Engineer: The site on the nucleoid-associated protein YbaB from Pseudonocardia is mostly helical, with hydrophobic side chains lying among arginines and glutamates. How does a binder cover the greasy parts while accommodating the charges?

The target is MERPHTSAVPPAGTWLEEYRERVEQIRARAEAARARIATVTATARTRDGAVVVTVDQSGHLTGLSIGVRADDMPRARLAETVLRLAGEAAADVAGQVEKIMEPLISGAGR

The starting 63-residue minibinder is MFIYYLPWYKPIIARIKRMSKSQFEVLVEVLENEMRKSEPDISEEEIEKVRKKLEKAYKKAHR

Structure prediction before any mutation:
Amino acid sequence: MERPHTSAVPPAGTWLEEYRERVEQIRARAEAARARIATVTATARTRDGAVVVTVDQSGHLTGLSIGVRADDMPRARLAETVLRLAGEAAADVAGQVEKIMEPLISGAGR
Amino acid sequence: MFIYYLPWYKPIIARIKRMSKSQFEVLVEVLENEMRKSEPDISEEEIEKVRKKLEKAYKKAHR
Repeated sequence: MERPHTSAVPPAGTWLEEYRERVEQIRARAEAARARIATVTATARTRDGAVVVTVDQSGHLTGLSIGVRADDMPRARLAETVLRLAGEAAADVAGQVEKIMEPLISGAGR
Repeated sequence: MFIYYLPWYKPIIARIKRMSKSQFEVLVEVLENEMRKSEPDISEEEIEKVRKKLEKAYKKAHR
């Protein structure tokens, strides 16, 4: 049975060790934020649900549903509604991303 | 240009005055990796343009 290889661990609290730990904390928080942002979506809809728009984290349209309740809607009004909902969904995504990002920077101000 | 649609670019710019240098460097690396992942055909020249924009903004915000 061979002895396990061991080496002395530097004392905790050295300036270099504290710097490495701080950078690693920033990286861990940034990776957690990245994972959360990657799954952000937003949906906006008309009050009656006739038109539903979904966007991804970048604000790209990923879903559009136009139901039978929209049959009496003039084409121009439908087009305007889709654009309005897409803007609302994109603003929702932007707000969600801002909430995820704020803790990354708002720590001890350092 | 589609850099303003990246979910990382606007939040970095909005907070750049409050970032430490370490926070900035890590967040720029995360942004660069997301650019490569989201657009596999992106050139390194394009990524460098975004990095240089952010570095210039960082220096300006911290003078």

Analyst: We can compare each design with the running best, beginning with that one. All the complexes are models, and the binding outcomes are predicted from them rather than measured.

Engineer: Binder Met19, in a loop, rests against target Ile105. In what direction, if any, would Met19Trp move binding?

Analyst: Sharply downward, by prediction. No reliable pose emerges. Perhaps the rigid indole cannot fit where flexible methionine does.

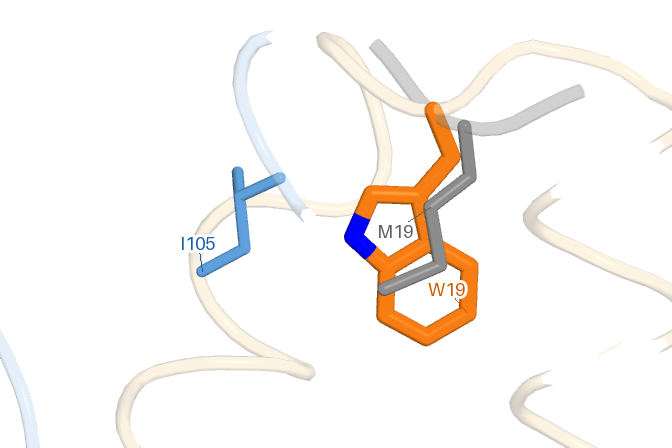
Met19Trp near target Ile105, with the old side chain gray, the new one orange and target residues blue. In every panel, a dashed line is a polar contact in that particular model; some don't hold up in repeat predictions, and the text doesn't count them.

Engineer: Consider Met19Arg, Glu34Lys and Lys37His. Met19 touches target Ile105, while in the binder's second helix Glu34 forms a salt bridge with target Arg34 and Lys37 sits near that same positive charge. Do they raise, lower or preserve binding?

Analyst: They lower predicted binding greatly, leaving the placement uncertain. Losing a hydrophobic contact and reversing a paired charge could both hurt, but their effects cannot be separated.

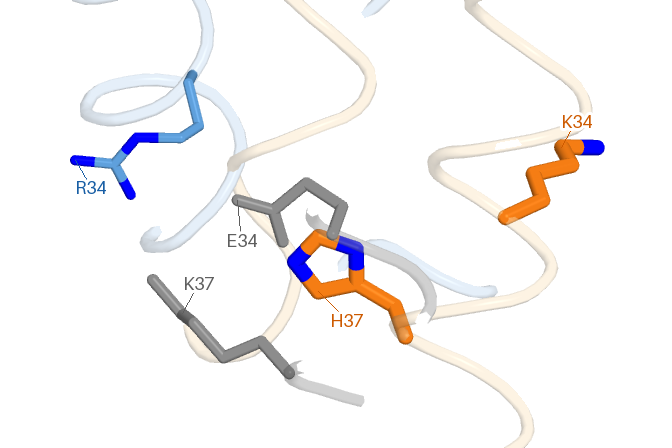
Glu34Lys and Lys37His beside target Arg34.

Engineer: Binder Ser22, in the second helix, grazes target Tyr19, Val23 and Ile26. For Ser22Glu, which way does binding go?

Analyst: Upward: predicted binding improves greatly, and this becomes the running best. Glu22 holds no persistent target contact in this model, so the contacts do not explain the gain.

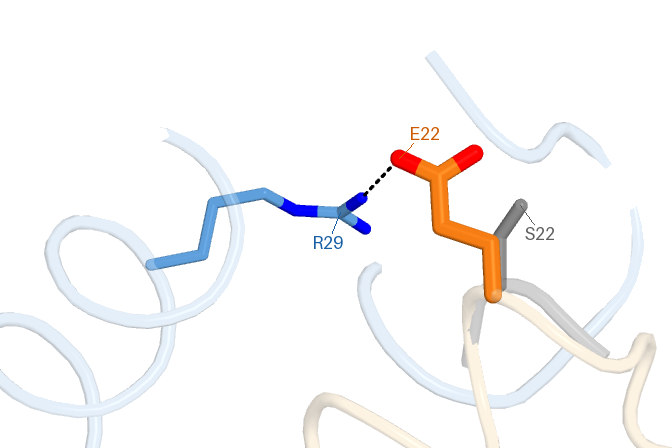
Ser22Glu with target Arg29.

Engineer: The binder's loop residue Pro7 now lies against target Gln57 and Ser58. Does Pro7Gln strengthen or weaken the complex?

Analyst: It weakens the modeled complex considerably. Gln7 only brushes target Gln57, Val93, Ala94 and Val97. Proline's ring probably supplies both a compact packing surface and a restrained backbone.

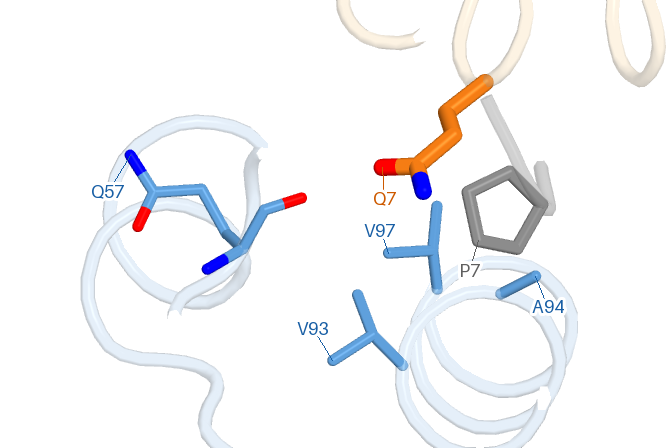
Pro7Gln with target Gln57, Val93, Ala94 and Val97.

Engineer: In the binder's second helix, Gln23 contacts target Ile105, Leu27 skims target Met101, and Lys37 remains near target Arg34. Do Gln23Leu, Leu27Lys and Lys37Arg make it bind better?

Analyst: No, it is predicted to bind far worse, with no dependable pose. Lysine near a hydrophobic patch may be costly, though no edit is isolated.

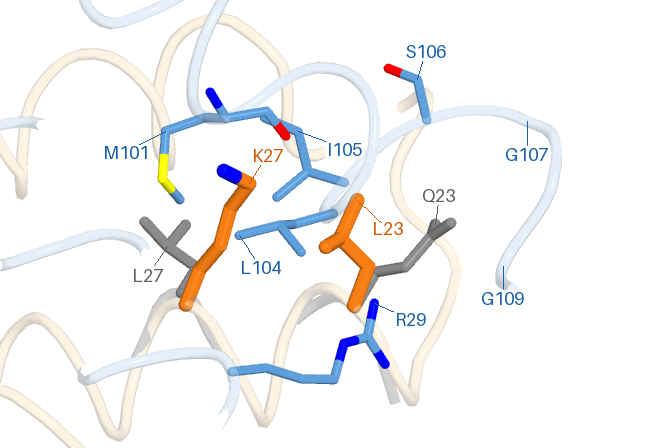
Gln23Leu and Leu27Lys with target Met101, Leu104 and Ile105.

Engineer: Binder Val26, on the same helix, packs against target Ile26. Where would Val26Tyr move binding?

Analyst: Far downward in the prediction. The binder cannot be placed reliably, possibly because the aromatic ring crowds the target helix.

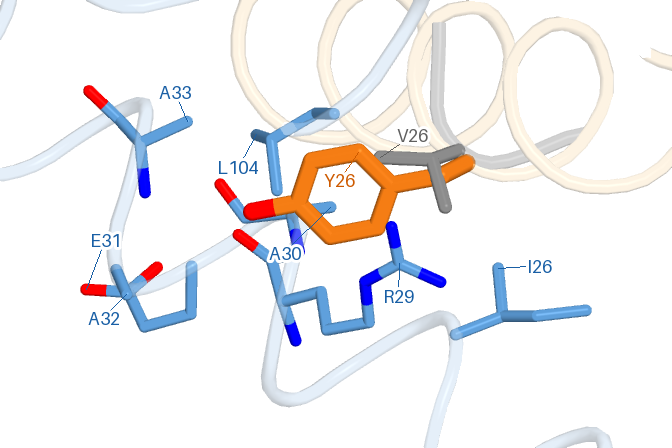
Val26Tyr with target Ile26, Arg29, Ala30 and Leu104.

Engineer: Consider Arg18Val, Val26Leu and Glu34Arg. Arg18, in the binder's first helix, just reaches target Ile105, Val26 meets target Ile26, and Glu34 now only grazes target Arg34. Is binding raised, lowered or preserved?

Analyst: Predicted binding is lowered greatly, and the pose is unresolved. Placing arginine near arginine is one plausible cost, but any of the three could contribute.

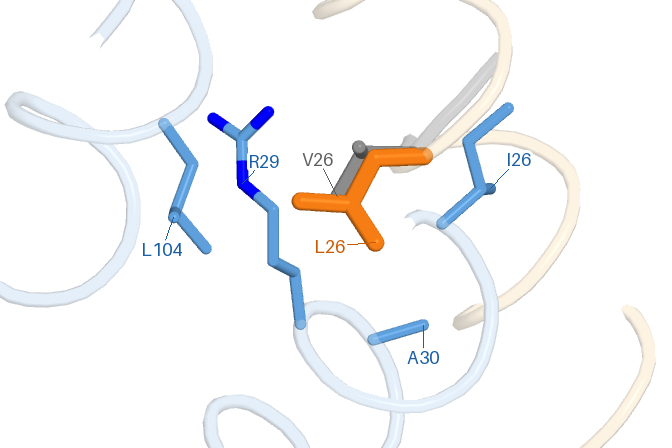
Val26Leu with target Ile26, Arg29, Ala30 and Leu104.

Engineer: For Met19Leu, at the binder's contact with target Ile105, what is the direction of any change?

Analyst: Downward: computed binding deteriorates greatly. Yet Leu19 still meets Ile105, and binder Pro7 and Glu22 gain packing against target Val97 and Val23, respectively. The contacts leave this loss unexplained.

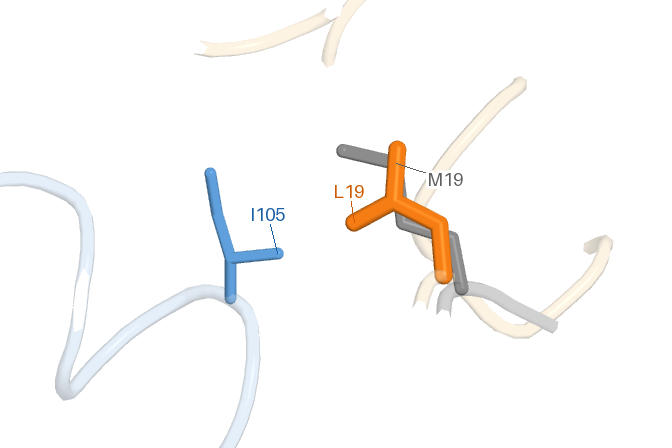
Met19Leu beside target Ile105.

Engineer: Does Val26Gln, replacing the valine against target Ile26, strengthen or weaken the complex?

Analyst: It is predicted to weaken it severely, with no trustworthy pose. Glutamine, tyrosine and leucine all exceed valine in size, which suggests limited room.

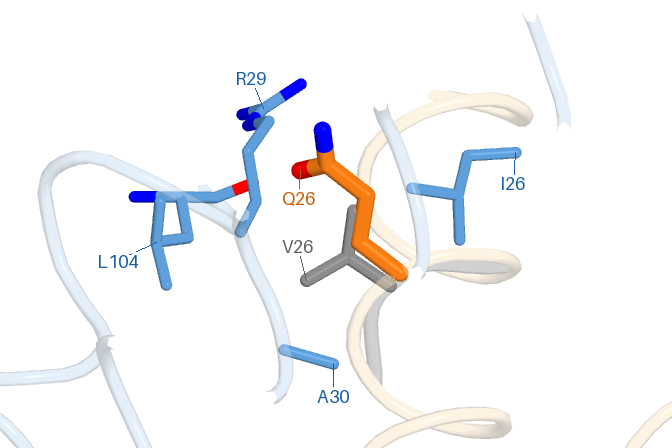
Val26Gln with target Ile26, Arg29, Ala30 and Leu104.

Engineer: Binder Gln23 meets target Ile105, Val26 meets target Ile26, and neighboring Glu25 has no lasting contact. Do Gln23Glu, Glu25Lys and Val26Ile improve binding?

Analyst: No, expected binding is far worse, and no clear pose results. Even isoleucine's extra carbon may be too much, although the two charge changes could equally be responsible.

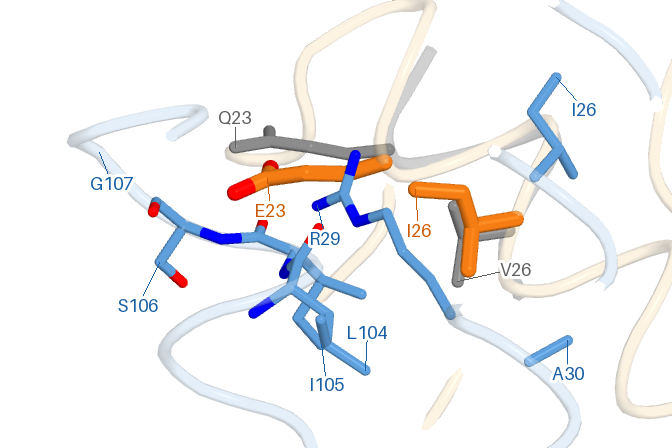
Gln23Glu and Val26Ile with target Ile26, Leu104 and Ile105.

Engineer: The binder's loop residue Tyr4 has no regular partner, Leu27 skims target Met101, and Lys37 lies near target Arg34. In what direction would Tyr4Asp, Leu27Phe and Lys37Asn move binding?

Analyst: Upward, by prediction, and all three join Ser22Glu in the running best. Phe27 packs against Met101, while Asp4 and Asn37 make no sustained contact. Binder Trp8 leaves target Ile37 and hydrogen-bonds to the backbone of target Gln57. Binder Glu34 also bonds to Gln57, and Glu22 settles against target Ile26. Fuller packing and less charge repulsion may both help, but no edit can take sole credit.

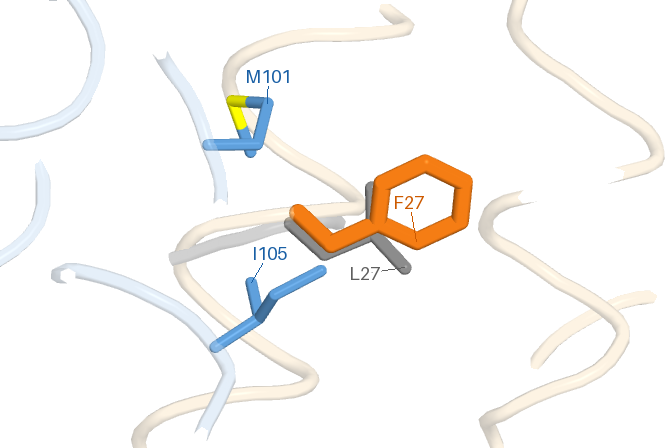
Leu27Phe with target Met101 and Ile105.

Engineer: Consider Leu6Ser, Trp8Ser and Ser38Tyr. Binder Leu6, in a loop, leans on target Ser58, to which Ser38 in the second helix hydrogen-bonds. Trp8, in the first helix, engages target Gln57 and Val97. Does binding rise, fall or hold?

Analyst: It falls steeply in the prediction, with no credible pose. Removing two large hydrophobic side chains while enlarging a small hydrogen-bonding one probably disrupts the fit around the target loop.

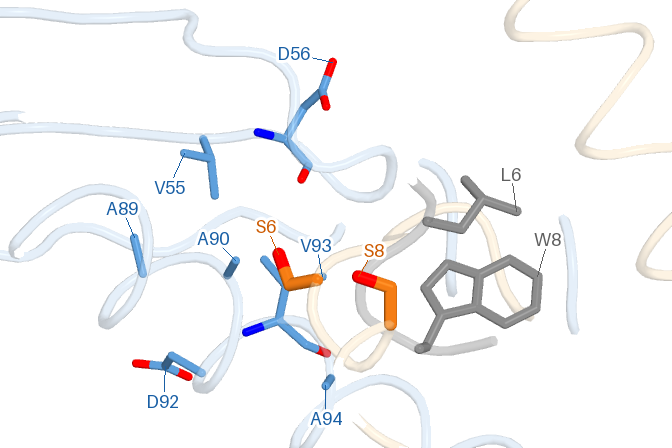
Trp8Ser and Leu6Ser with target Val55, Asp56, Ala90 and Val93.

Engineer: Binder Glu25 now touches target Ile26. For Glu25Ser, is there a change in either direction?

Analyst: Essentially none is predicted, so the running best keeps Glu25. Serine also contacts Ile26, suggesting that this contact needs neither length nor charge.

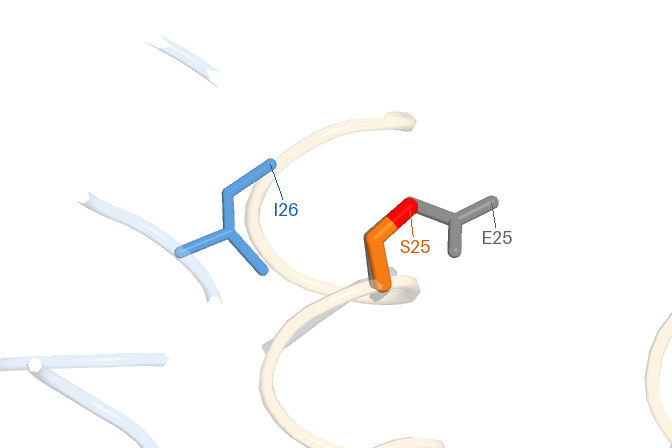
Glu25Ser beside target Ile26.

Engineer: Binder Asn33, in the second helix, lies against target Arg34. Does Asn33Arg strengthen or weaken the complex?

Analyst: Neither appreciably, as modeled, and it is not kept. Arg33 contacts target Ala30, Glu31 and Arg34 and forms a salt bridge with Glu31. The nearby positive charge of Arg34 may offset that attraction.

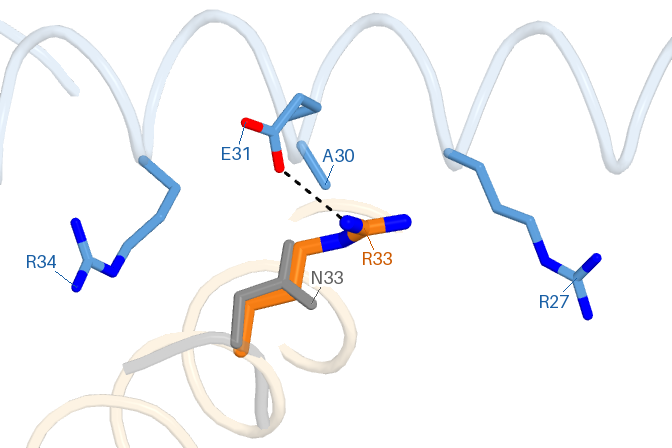
Asn33Arg with target Arg27, Ala30, Glu31 and Arg34.

Engineer: Binder Glu34 hydrogen-bonds to target Gln57 and Ser58. Does Glu34Lys alone make binding better?

Analyst: No, predicted binding is far worse, and the placement becomes doubtful. Lysine's side chain cannot accept hydrogen bonds as a carboxylate does, and it may also repel target Arg34.

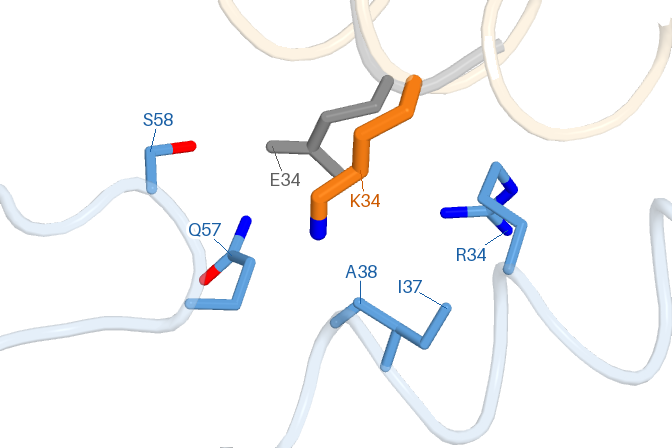
Glu34Lys with target Arg34, Gln57 and Ser58.

Engineer: Pro11, in the binder's first helix, touches target Glu98. In the second, Val30 meets target Ala30 and Met101, and Asn37 lacks a steady partner. Which way would Pro11Leu, Val30Met and Asn37Asp move binding?

Analyst: Downward, by prediction, and the pose shifts. Leu11 meets target Met101 and Ile105, Met30 meets target Ala30, Glu31 and Arg34, and Asp37 forms a salt bridge with Arg34. Binder Leu6 loses target Ser58, Pro7 trades target Gly59 and Ala90 for Gln57, and Trp8 gains target Ala30 and Arg34. The larger side chains may push the binder out of register.

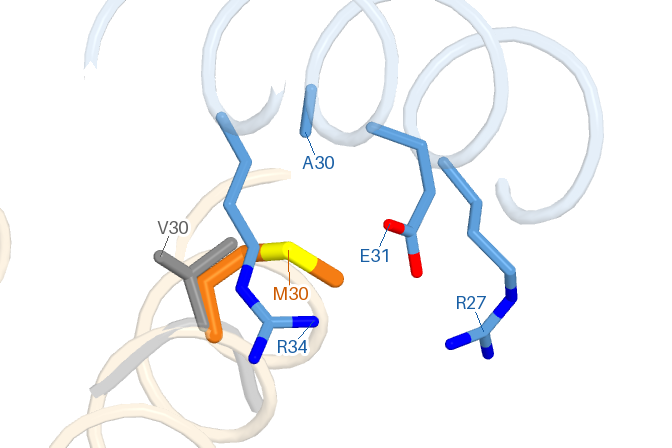
Val30Met with target Arg27, Ala30, Glu31 and Arg34.

Engineer: Consider Leu6Arg, Met19Ile and Glu22Gln. Leu6 contacts target Ser58, Met19 contacts target Ile105, and Glu22 lies on target Ile26 while now pairing with target Arg29. Do they raise, lower or preserve binding?

Analyst: They lower computed binding greatly, in a different pose. Arg6 only brushes target His60, Ile19 scarcely reaches Ile105, and Gln22 meets target Val23 and Ile26 without the salt bridge. Each lost interaction could contribute.

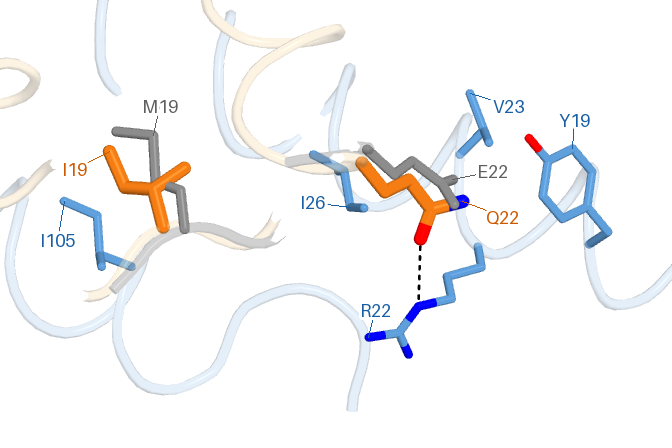
Glu22Gln and Met19Ile with target Val23, Ile26 and Ile105.

Engineer: Binder Asn37 still has no stable contact. For Asn37Asp alone, what is the direction of any change?

Analyst: Upward: predicted binding improves, and the edit is kept. Asp37 forms a salt bridge with target Arg34, likely adding attraction with little change in size. This suggests that the earlier loss came from Pro11Leu, Val30Met or their combination with it.

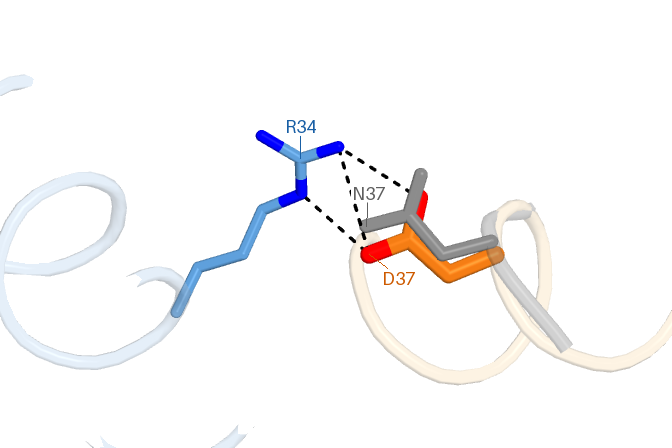
Asn37Asp beside target Arg34.

Engineer: Which design is best overall?

Analyst: That one, carrying Tyr4Asp, Ser22Glu, Leu27Phe and Lys37Asp. It is predicted to bind far better than the start, and its interface is modeled with confidence.

Its sequence is MFIDYLPWYKPIIARIKRMSKEQFEVFVEVLENEMRDSEPDISEEEIEKVRKKLEKAYKKAHR

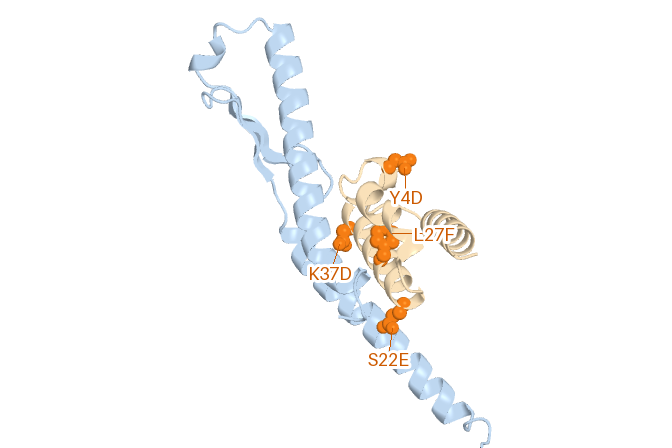
The final complex, with the target pale blue, the binder pale orange and side chains that differ from the start as orange spheres.

Engineer: What does this target want from a binder?

Analyst: The predictions favor acidic side chains facing its arginines: binder Glu22 at target Arg29, and Asp37 at target Arg34. Around the target's Gln57 and Ser58 loop, they favor compact Pro7 and hydrogen-bond-accepting Glu34. Binder Leu6, Trp8 and Ser38 also engage that loop, though their importance rests on combined edits.

On the hydrophobic surface, they favor flexible Met19 against target Ile105 and small Val26 against target Ile26 and Leu104. Phe27 is compatible, but its own contribution is uncertain. Binder positions 25 and 33 each tolerate a substitution without gain.

They argue against positive charge at binder position 34, larger side chains at 26, branched or bulky replacements at 19, and glutamine at 7. Added contacts alone do not ensure better predicted binding, especially when existing ones are displaced.